Client: The target is the arginine repressor from an Armatimonadota bacterium, with this sequence: MSETKESRMALIRRLLINLEVPSQEALVRELTQAGFAVTQSSISRDLADIGVEKVRGRYVLRAATEAQVLGIHSARPAGPNLLVLRTSVGAAQVVAYKLDQLGLNEIVGTVAGDDTIFVATTGTEDQFLIMKALGLAEATRKGR

The starting design is a 64-residue minibinder: SIEEEFAAKMIRALELIKSDIEDLEELLKSGDLDEEKIENLINSIEQLIEVMKKLLEKYKKEKQ

The two are predicted to dock like this:
Amino acid sequence: MSETKESRMALIRRLLINLEVPSQEALVRELTQAGFAVTQSSISRDLADIGVEKVRGRYVLRAATEAQVLGIHSARPAGPNLLVLRTSVGAAQVVAYKLDQLGLNEIVGTVAGDDTIFVATTGTEDQFLIMKALGLAEATRKGR
Amino acid sequence: SIEEEFAAKMIRALELIKSDIEDLEELLKSGDLDEEKIENLINSIEQLIEVMKKLLEKYKKEKQ
């Protein structure tokens, strides 16, 4: 038997993909019918963990960003010709390969280390387009 | 080519603007208006338009 939280989260995702869910009460009902002991407060936390939005009176799963799919955690420009991406330790080469497969014309080239990818660009405009296409916000220090 | 790269970048910017417009429309129709999200989407669209302007300026200089 799977861990209760993992099984609960999987069911929540399936319900959000396959059904119109108008309320947390509806989720509580569905999960209780599936045998989980849940409350609205536990479901509220589960929805926050999953990344769910309420749109037009129903809950929908927030689509994964391309960065999340590829395993890119953050992006930071270092001048107009260098965009620095962060990955998990040991993942940078695989992530850079997958990034190159997207065919973004804004990327001149990449160099991957262990947890860092250097992306060569011709200007800040290209860097903005890359970050936006990946669904990344600029990783800046607090306050800017 | 320079022309092909320019066109591809402009098209990508347009696709991103279309996505932001759709997100903004859905947010406004939701009935649970999050002012910060609305402002962020408007700012994103504005930034994308500025990017398109700069790409066009750059392209014009390169064609001289």

Consultant: Nothing here is measured in a lab; both the structures and the effect of each mutation are computed predictions.

Client: In what direction, if any, would D20->P move predicted binding to the target?

Consultant: Sharply downward. In the starting design, our template, D20 sits in the binder's first helix and forms a salt bridge with target K132. With proline, the model finds no reliable binding position. Proline removes the charge and tends to disrupt helices, and either could be responsible.

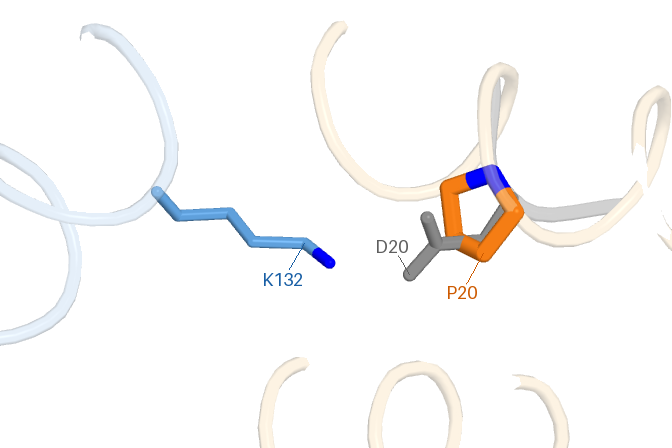
D20->P overlaid on the template's pose near target K132, with the old side chain gray, the new one orange and target residues blue. Here and below, any dashes link polar atoms that lie close in one sampled model; the discussion ignores those that don't recur across predictions.

Client: Rate L16->N as a change to predicted binding.

Consultant: Neutral, most likely, so the template stays. L16, in the first helix, rests against target K132. Asparagine only grazes target L129 and K132, and binder R12 loses its contact with target L104. The leucine's packing seems modest enough that a small polar residue can stand in.

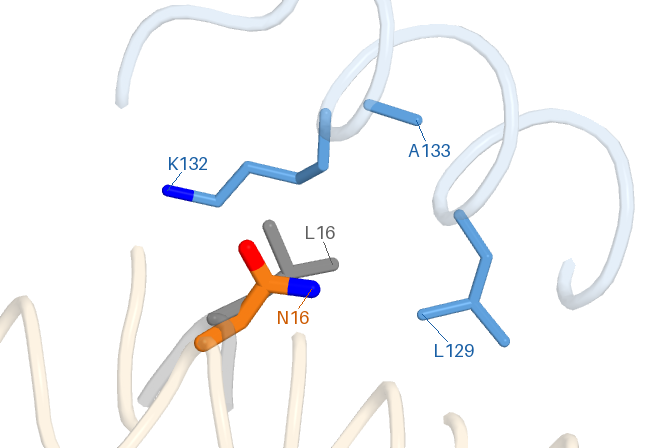
L16->N beside target L129, K132 and A133.

Client: Is predicted binding lost with R12->V?

Consultant: Yes, it declines steeply. R12, in the first helix, lies against target L104 and E106 and forms a salt bridge with the latter. The variant cannot be placed with confidence, plausibly because valine has neither the reach nor the charge to pair with that glutamate.

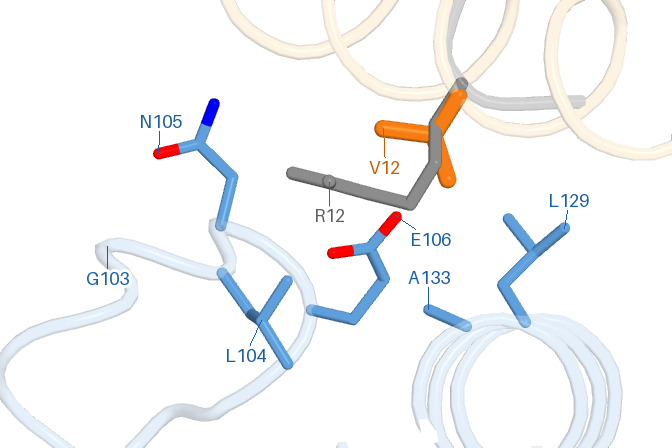
R12->V overlaid on the template's pose near target L104, N105 and E106.

Client: Claim: the Q47->L variant is predicted to bind better than the template. Agree or disagree?

Consultant: Disagree; it's about equal, so glutamine stays. Q47, in the second helix, leans on target F128, and leucine does the same. Making this contact more hydrophobic brings no apparent benefit.

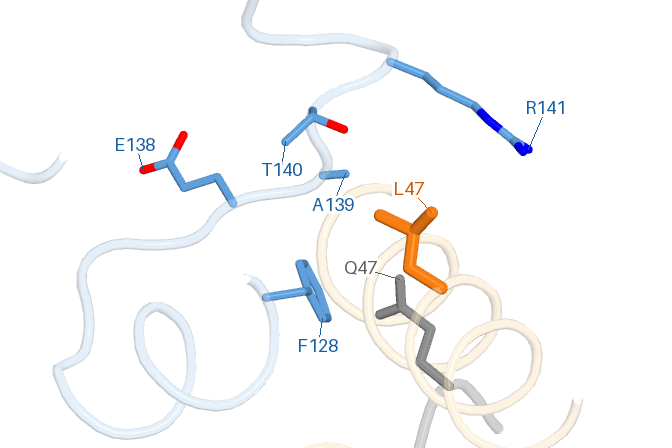
Q47->L beside target F128, A139 and T140.

Client: Is the L48->Y variant predicted to bind worse than the template?

Consultant: Yes, it is worse. L48, in the second helix, fits against target F128 and K132. With tyrosine, the binder's placement becomes uncertain. The larger, rigid ring may not fit the space leucine occupies.

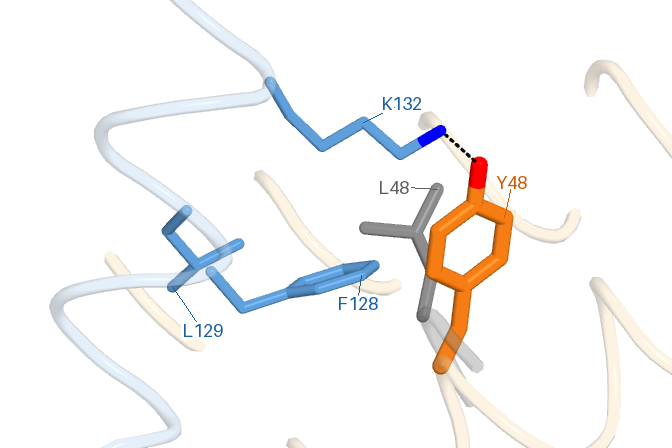
L48->Y beside target F128, L129 and K132.

Client: Which way, if at all, would D20->S move predicted binding?

Consultant: Far downward. The binder's aspartate pairs with target K132, whereas the serine variant has no dependable pose. Serine is much less disruptive to a helix than proline, so this points more directly to the missing negative charge.

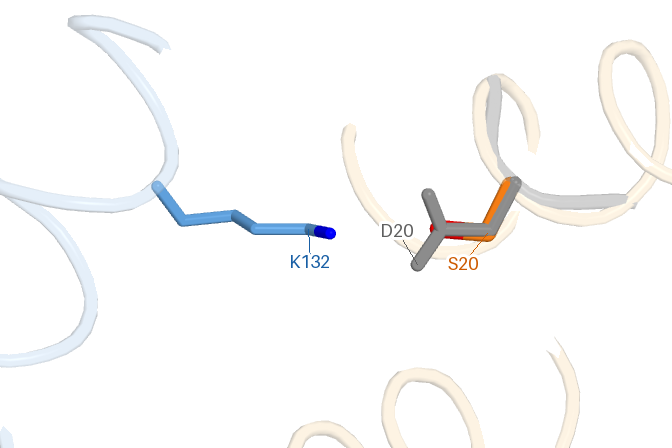
D20->S overlaid on the template's pose near target K132.

Client: How would you rate D20->Y for predicted binding?

Consultant: Harmful, most likely. Tyrosine cannot reproduce the salt bridge to target K132, and no convincing complex emerges. The drop is smaller than with serine or proline, a difference the contacts don't explain, but all of these replacements lack the acidic group.

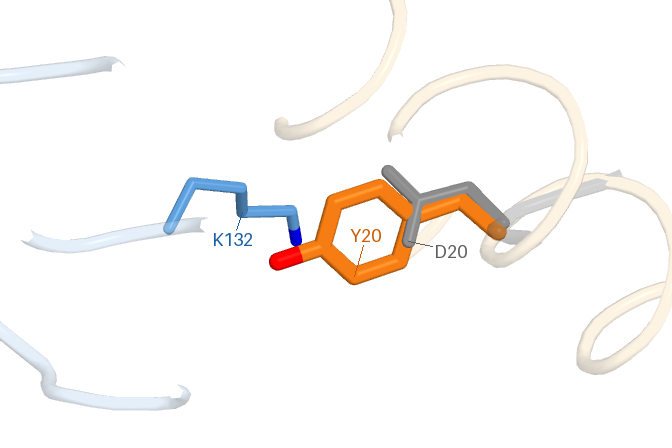
D20->Y overlaid on the template's pose near target K132.

Client: Does the model expect binding to be lost with L16->R?

Consultant: Yes, predicted binding declines. Leucine lies along target K132, while arginine leaves the binder without a trustworthy placement. Setting a positive charge beside that lysine probably causes repulsion, which the tolerated, uncharged asparagine would avoid.

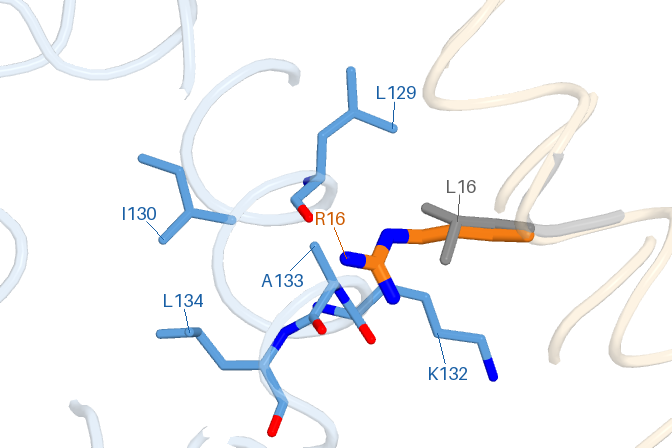
L16->R overlaid on the template's pose near target L129, K132 and A133.

Client: Claim: K58->S gives better predicted binding than the template. Do you agree?

Consultant: I disagree; it's about the same, and lysine stays. K58, late in the second helix, only brushes target T122, G123, E125 and D126. Serine makes no consistent contact at all, but in this template there seems to be little to lose.

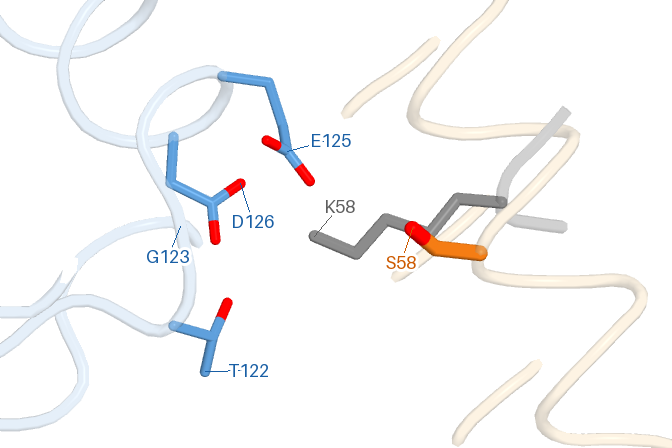
K58->S beside target T122, G123, E125 and D126.

Client: Is the L48->F variant a worse binder than the template in the predictions?

Consultant: Yes, much worse. Leucine's fit against target F128 and K132 gives way to an uncertain pose. Phenylalanine lacks tyrosine's hydroxyl and still does poorly, so aromatic bulk is the likely shared problem.

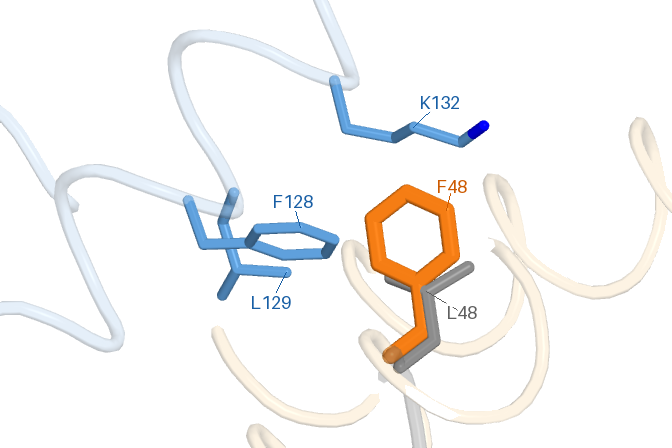
L48->F overlaid on the template's pose near target F128, L129 and K132.

Client: In what direction, if any, does R12->Y shift modelled binding?

Consultant: Downward, by a lot. Arginine touches target L104 and pairs with target E106, but the tyrosine variant has no reliable placement. A large side chain fares badly here just as small valine does, suggesting that size cannot substitute for the positive charge.

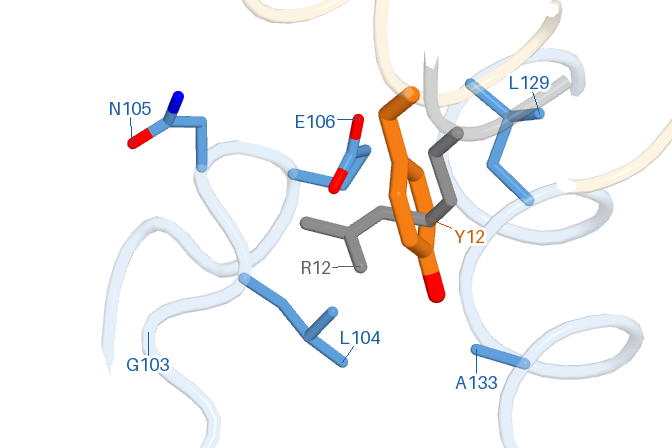
R12->Y beside target L104, N105 and E106.

Client: Rate L16->F for its predicted effect on binding.

Consultant: Beneficial, most likely, and this variant becomes the template. Where leucine packs only against target K132, phenylalanine also covers L129 and A133. Its broad ring probably suits the nonpolar patch formed by those side chains and the lysine's hydrocarbon stem. Elsewhere, binder E26 gains a contact with target R56.

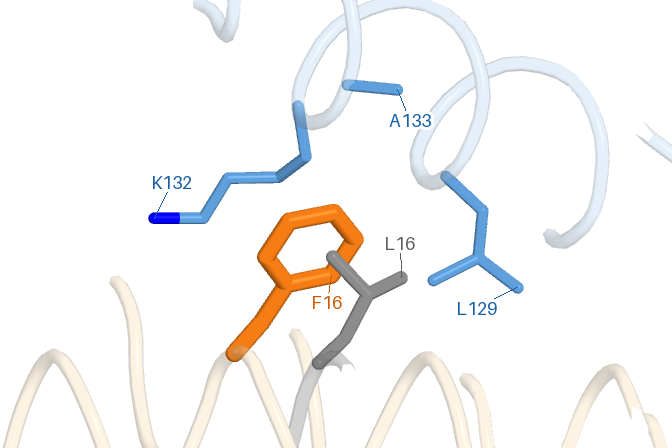
L16->F beside target L129, K132 and A133.

Client: Is predicted binding lost with K9->L?

Consultant: Yes, it falls heavily. K9, in the first helix, rests on target N105 and E106 and forms a salt bridge with target D126. With leucine, the model cannot settle on a complex. A shorter, hydrophobic side chain seems poorly matched to this polar, acidic patch.

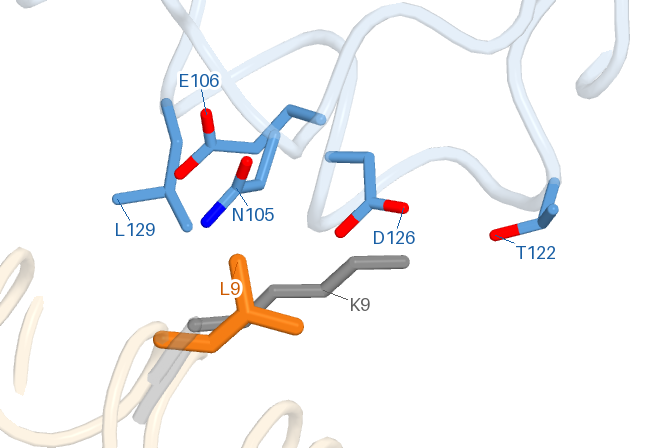
K9->L beside target N105, E106 and D126.

Client: Claim: the S44->M variant is a better predicted binder than the template. Agree or disagree?

Consultant: Agree, it is predicted to bind better, so M44 joins F16 in the template. S44, in the second helix, hydrogen-bonds to target K132. Methionine trades that bond for packing against target F128, K132, A137, E138 and A139, its flexible chain apparently spanning the gap between the target's helix and the following loop. Binder Q47 also gains a hydrogen bond to the backbone of target T140.

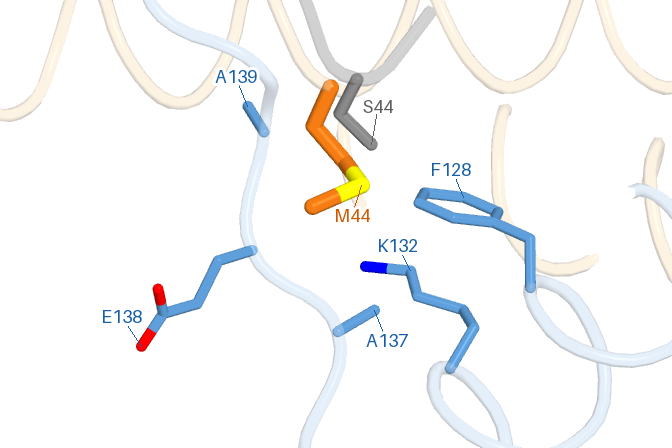
S44->M beside target F128, K132, A137, E138 and A139.

Client: Is the Q47->D variant expected to bind worse than the template?

Consultant: No, it is better, and D47 is carried forward. In this template, glutamine touches target F128 and hydrogen-bonds with target T140, including its backbone. Aspartate keeps those interactions and also nestles against T140, while binder N43 gains contact with target K142. A short, charged hydrogen-bond acceptor may hold this loop more snugly.

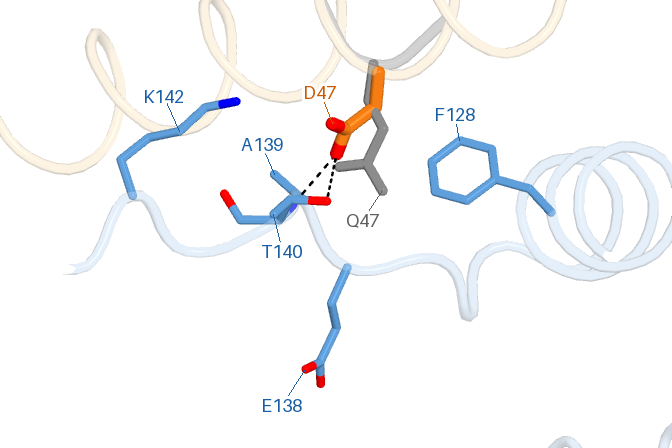
Q47->D beside target F128, T140 and K142.

Client: Which way, if any, would K9->P move predicted binding?

Consultant: Steeply downward. The binder's lysine engages target N105, E106 and D126, whereas proline yields no credible pose. Like leucine, it removes the charge facing the acidic patch, and it may distort the first helix as well.

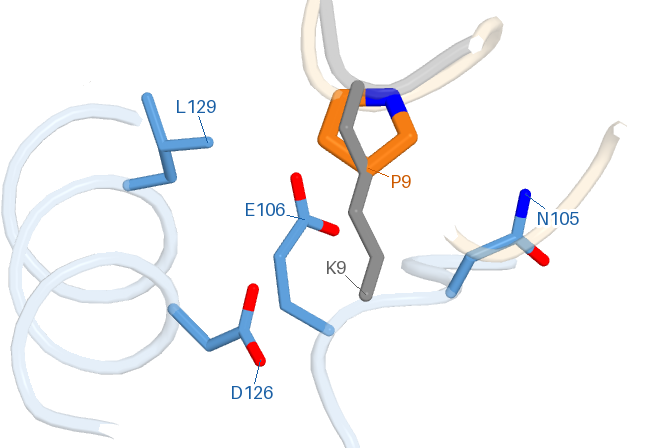
K9->P overlaid on the template's pose near target N105, E106 and D126.

Client: Rate D20->S for predicted binding on the current template.

Consultant: Harmful, most likely. The salt bridge to target K132 disappears, serine finds no lasting partner, and binder N43 loses touch with target K142. The loss is milder than on the starting design, and the binder keeps a pose, perhaps because the contacts added since then help hold it.

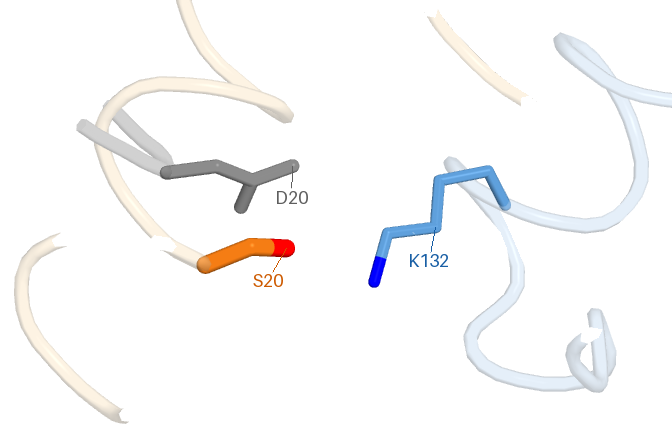
D20->S beside target K132.

Client: Is modelled binding lost with M44->S?

Consultant: Yes, it declines greatly. Serine recovers its hydrogen bond to target K132 but gives up methionine's broad packing. Binder D47 also loses its bond to the backbone of target T140, and binder E5 and N43 lose contact with target N105 and K142, respectively. The reversal suggests that methionine supports the interface beyond its own contacts.

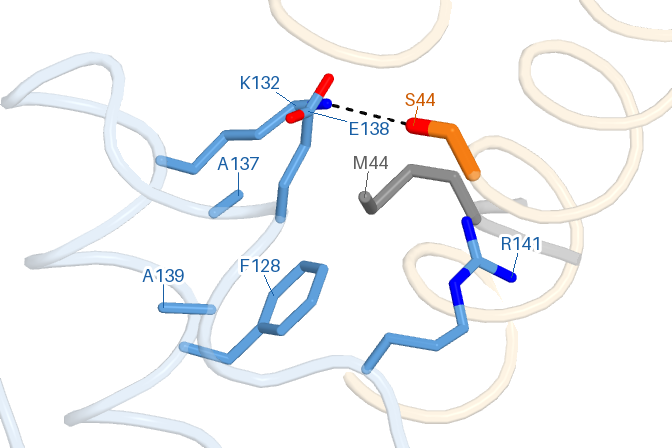
M44->S beside target F128, K132, A137, E138 and A139.

Client: Is the V51->K variant predicted to bind worse than the template?

Consultant: Yes, it is worse. V51, in the second helix, sits against target E125, F128 and L129. Lysine still touches E125 and F128 but loses L129, and binder E5 parts from target N105. No salt bridge with E125 appears, so a compact hydrophobic residue seems the better match.

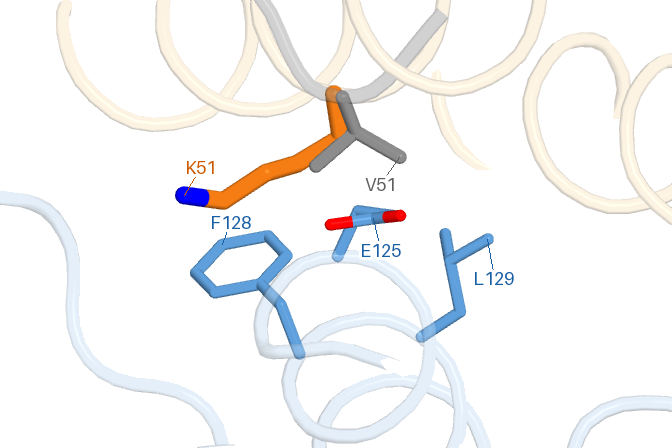
V51->K beside target E125, F128 and L129.

Client: Which design comes out best overall?

Consultant: The one carrying L16->F + S44->M + Q47->D, which is predicted to bind far better than the starting design. Its sequence is: SIEEEFAAKMIRALEFIKSDIEDLEELLKSGDLDEEKIENLINMIEDLIEVMKKLLEKYKKEKQ

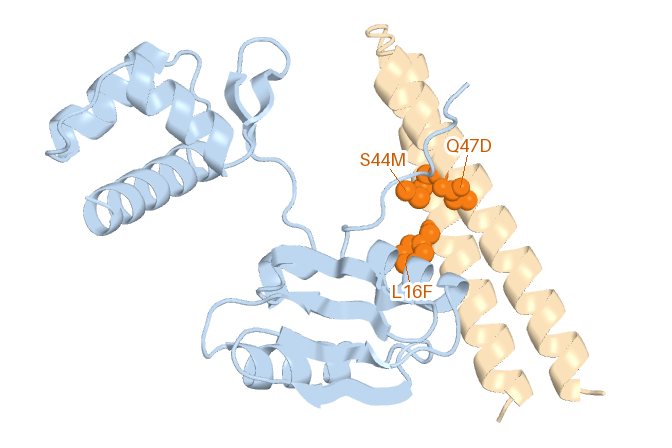
The whole final complex, with the target pale blue, the binder pale orange and the side chains changed by L16->F + S44->M + Q47->D as orange spheres.

Client: What does this target want from a binder?

Consultant: The predictions favor hydrophobic side chains fitted around the target helix bearing F128, L129, K132 and A133. On the binder, that means phenylalanine at 16, a long, flexible methionine at 44 reaching the adjoining loop, and the aliphatic L48 and V51. With M44 present, aspartate is favored at 47, where it hydrogen-bonds to target T140.

Around that core, they favor complementary charges: binder K9 with target D126, binder R12 with target E106, and binder D20 with target K132. The confidently modelled final complex also pairs binder E46 with target K142, and binder K58 with target E125 and D126. Their worth is less clear, since no variant changes E46 and replacing K58 is neutral in the starting design.

The predictions argue against removing the binder's charges at 9, 12 or 20, putting proline at 9 or 20, adding positive charge at 16 or 51, placing an aromatic ring at 48, or shrinking 44 back to serine.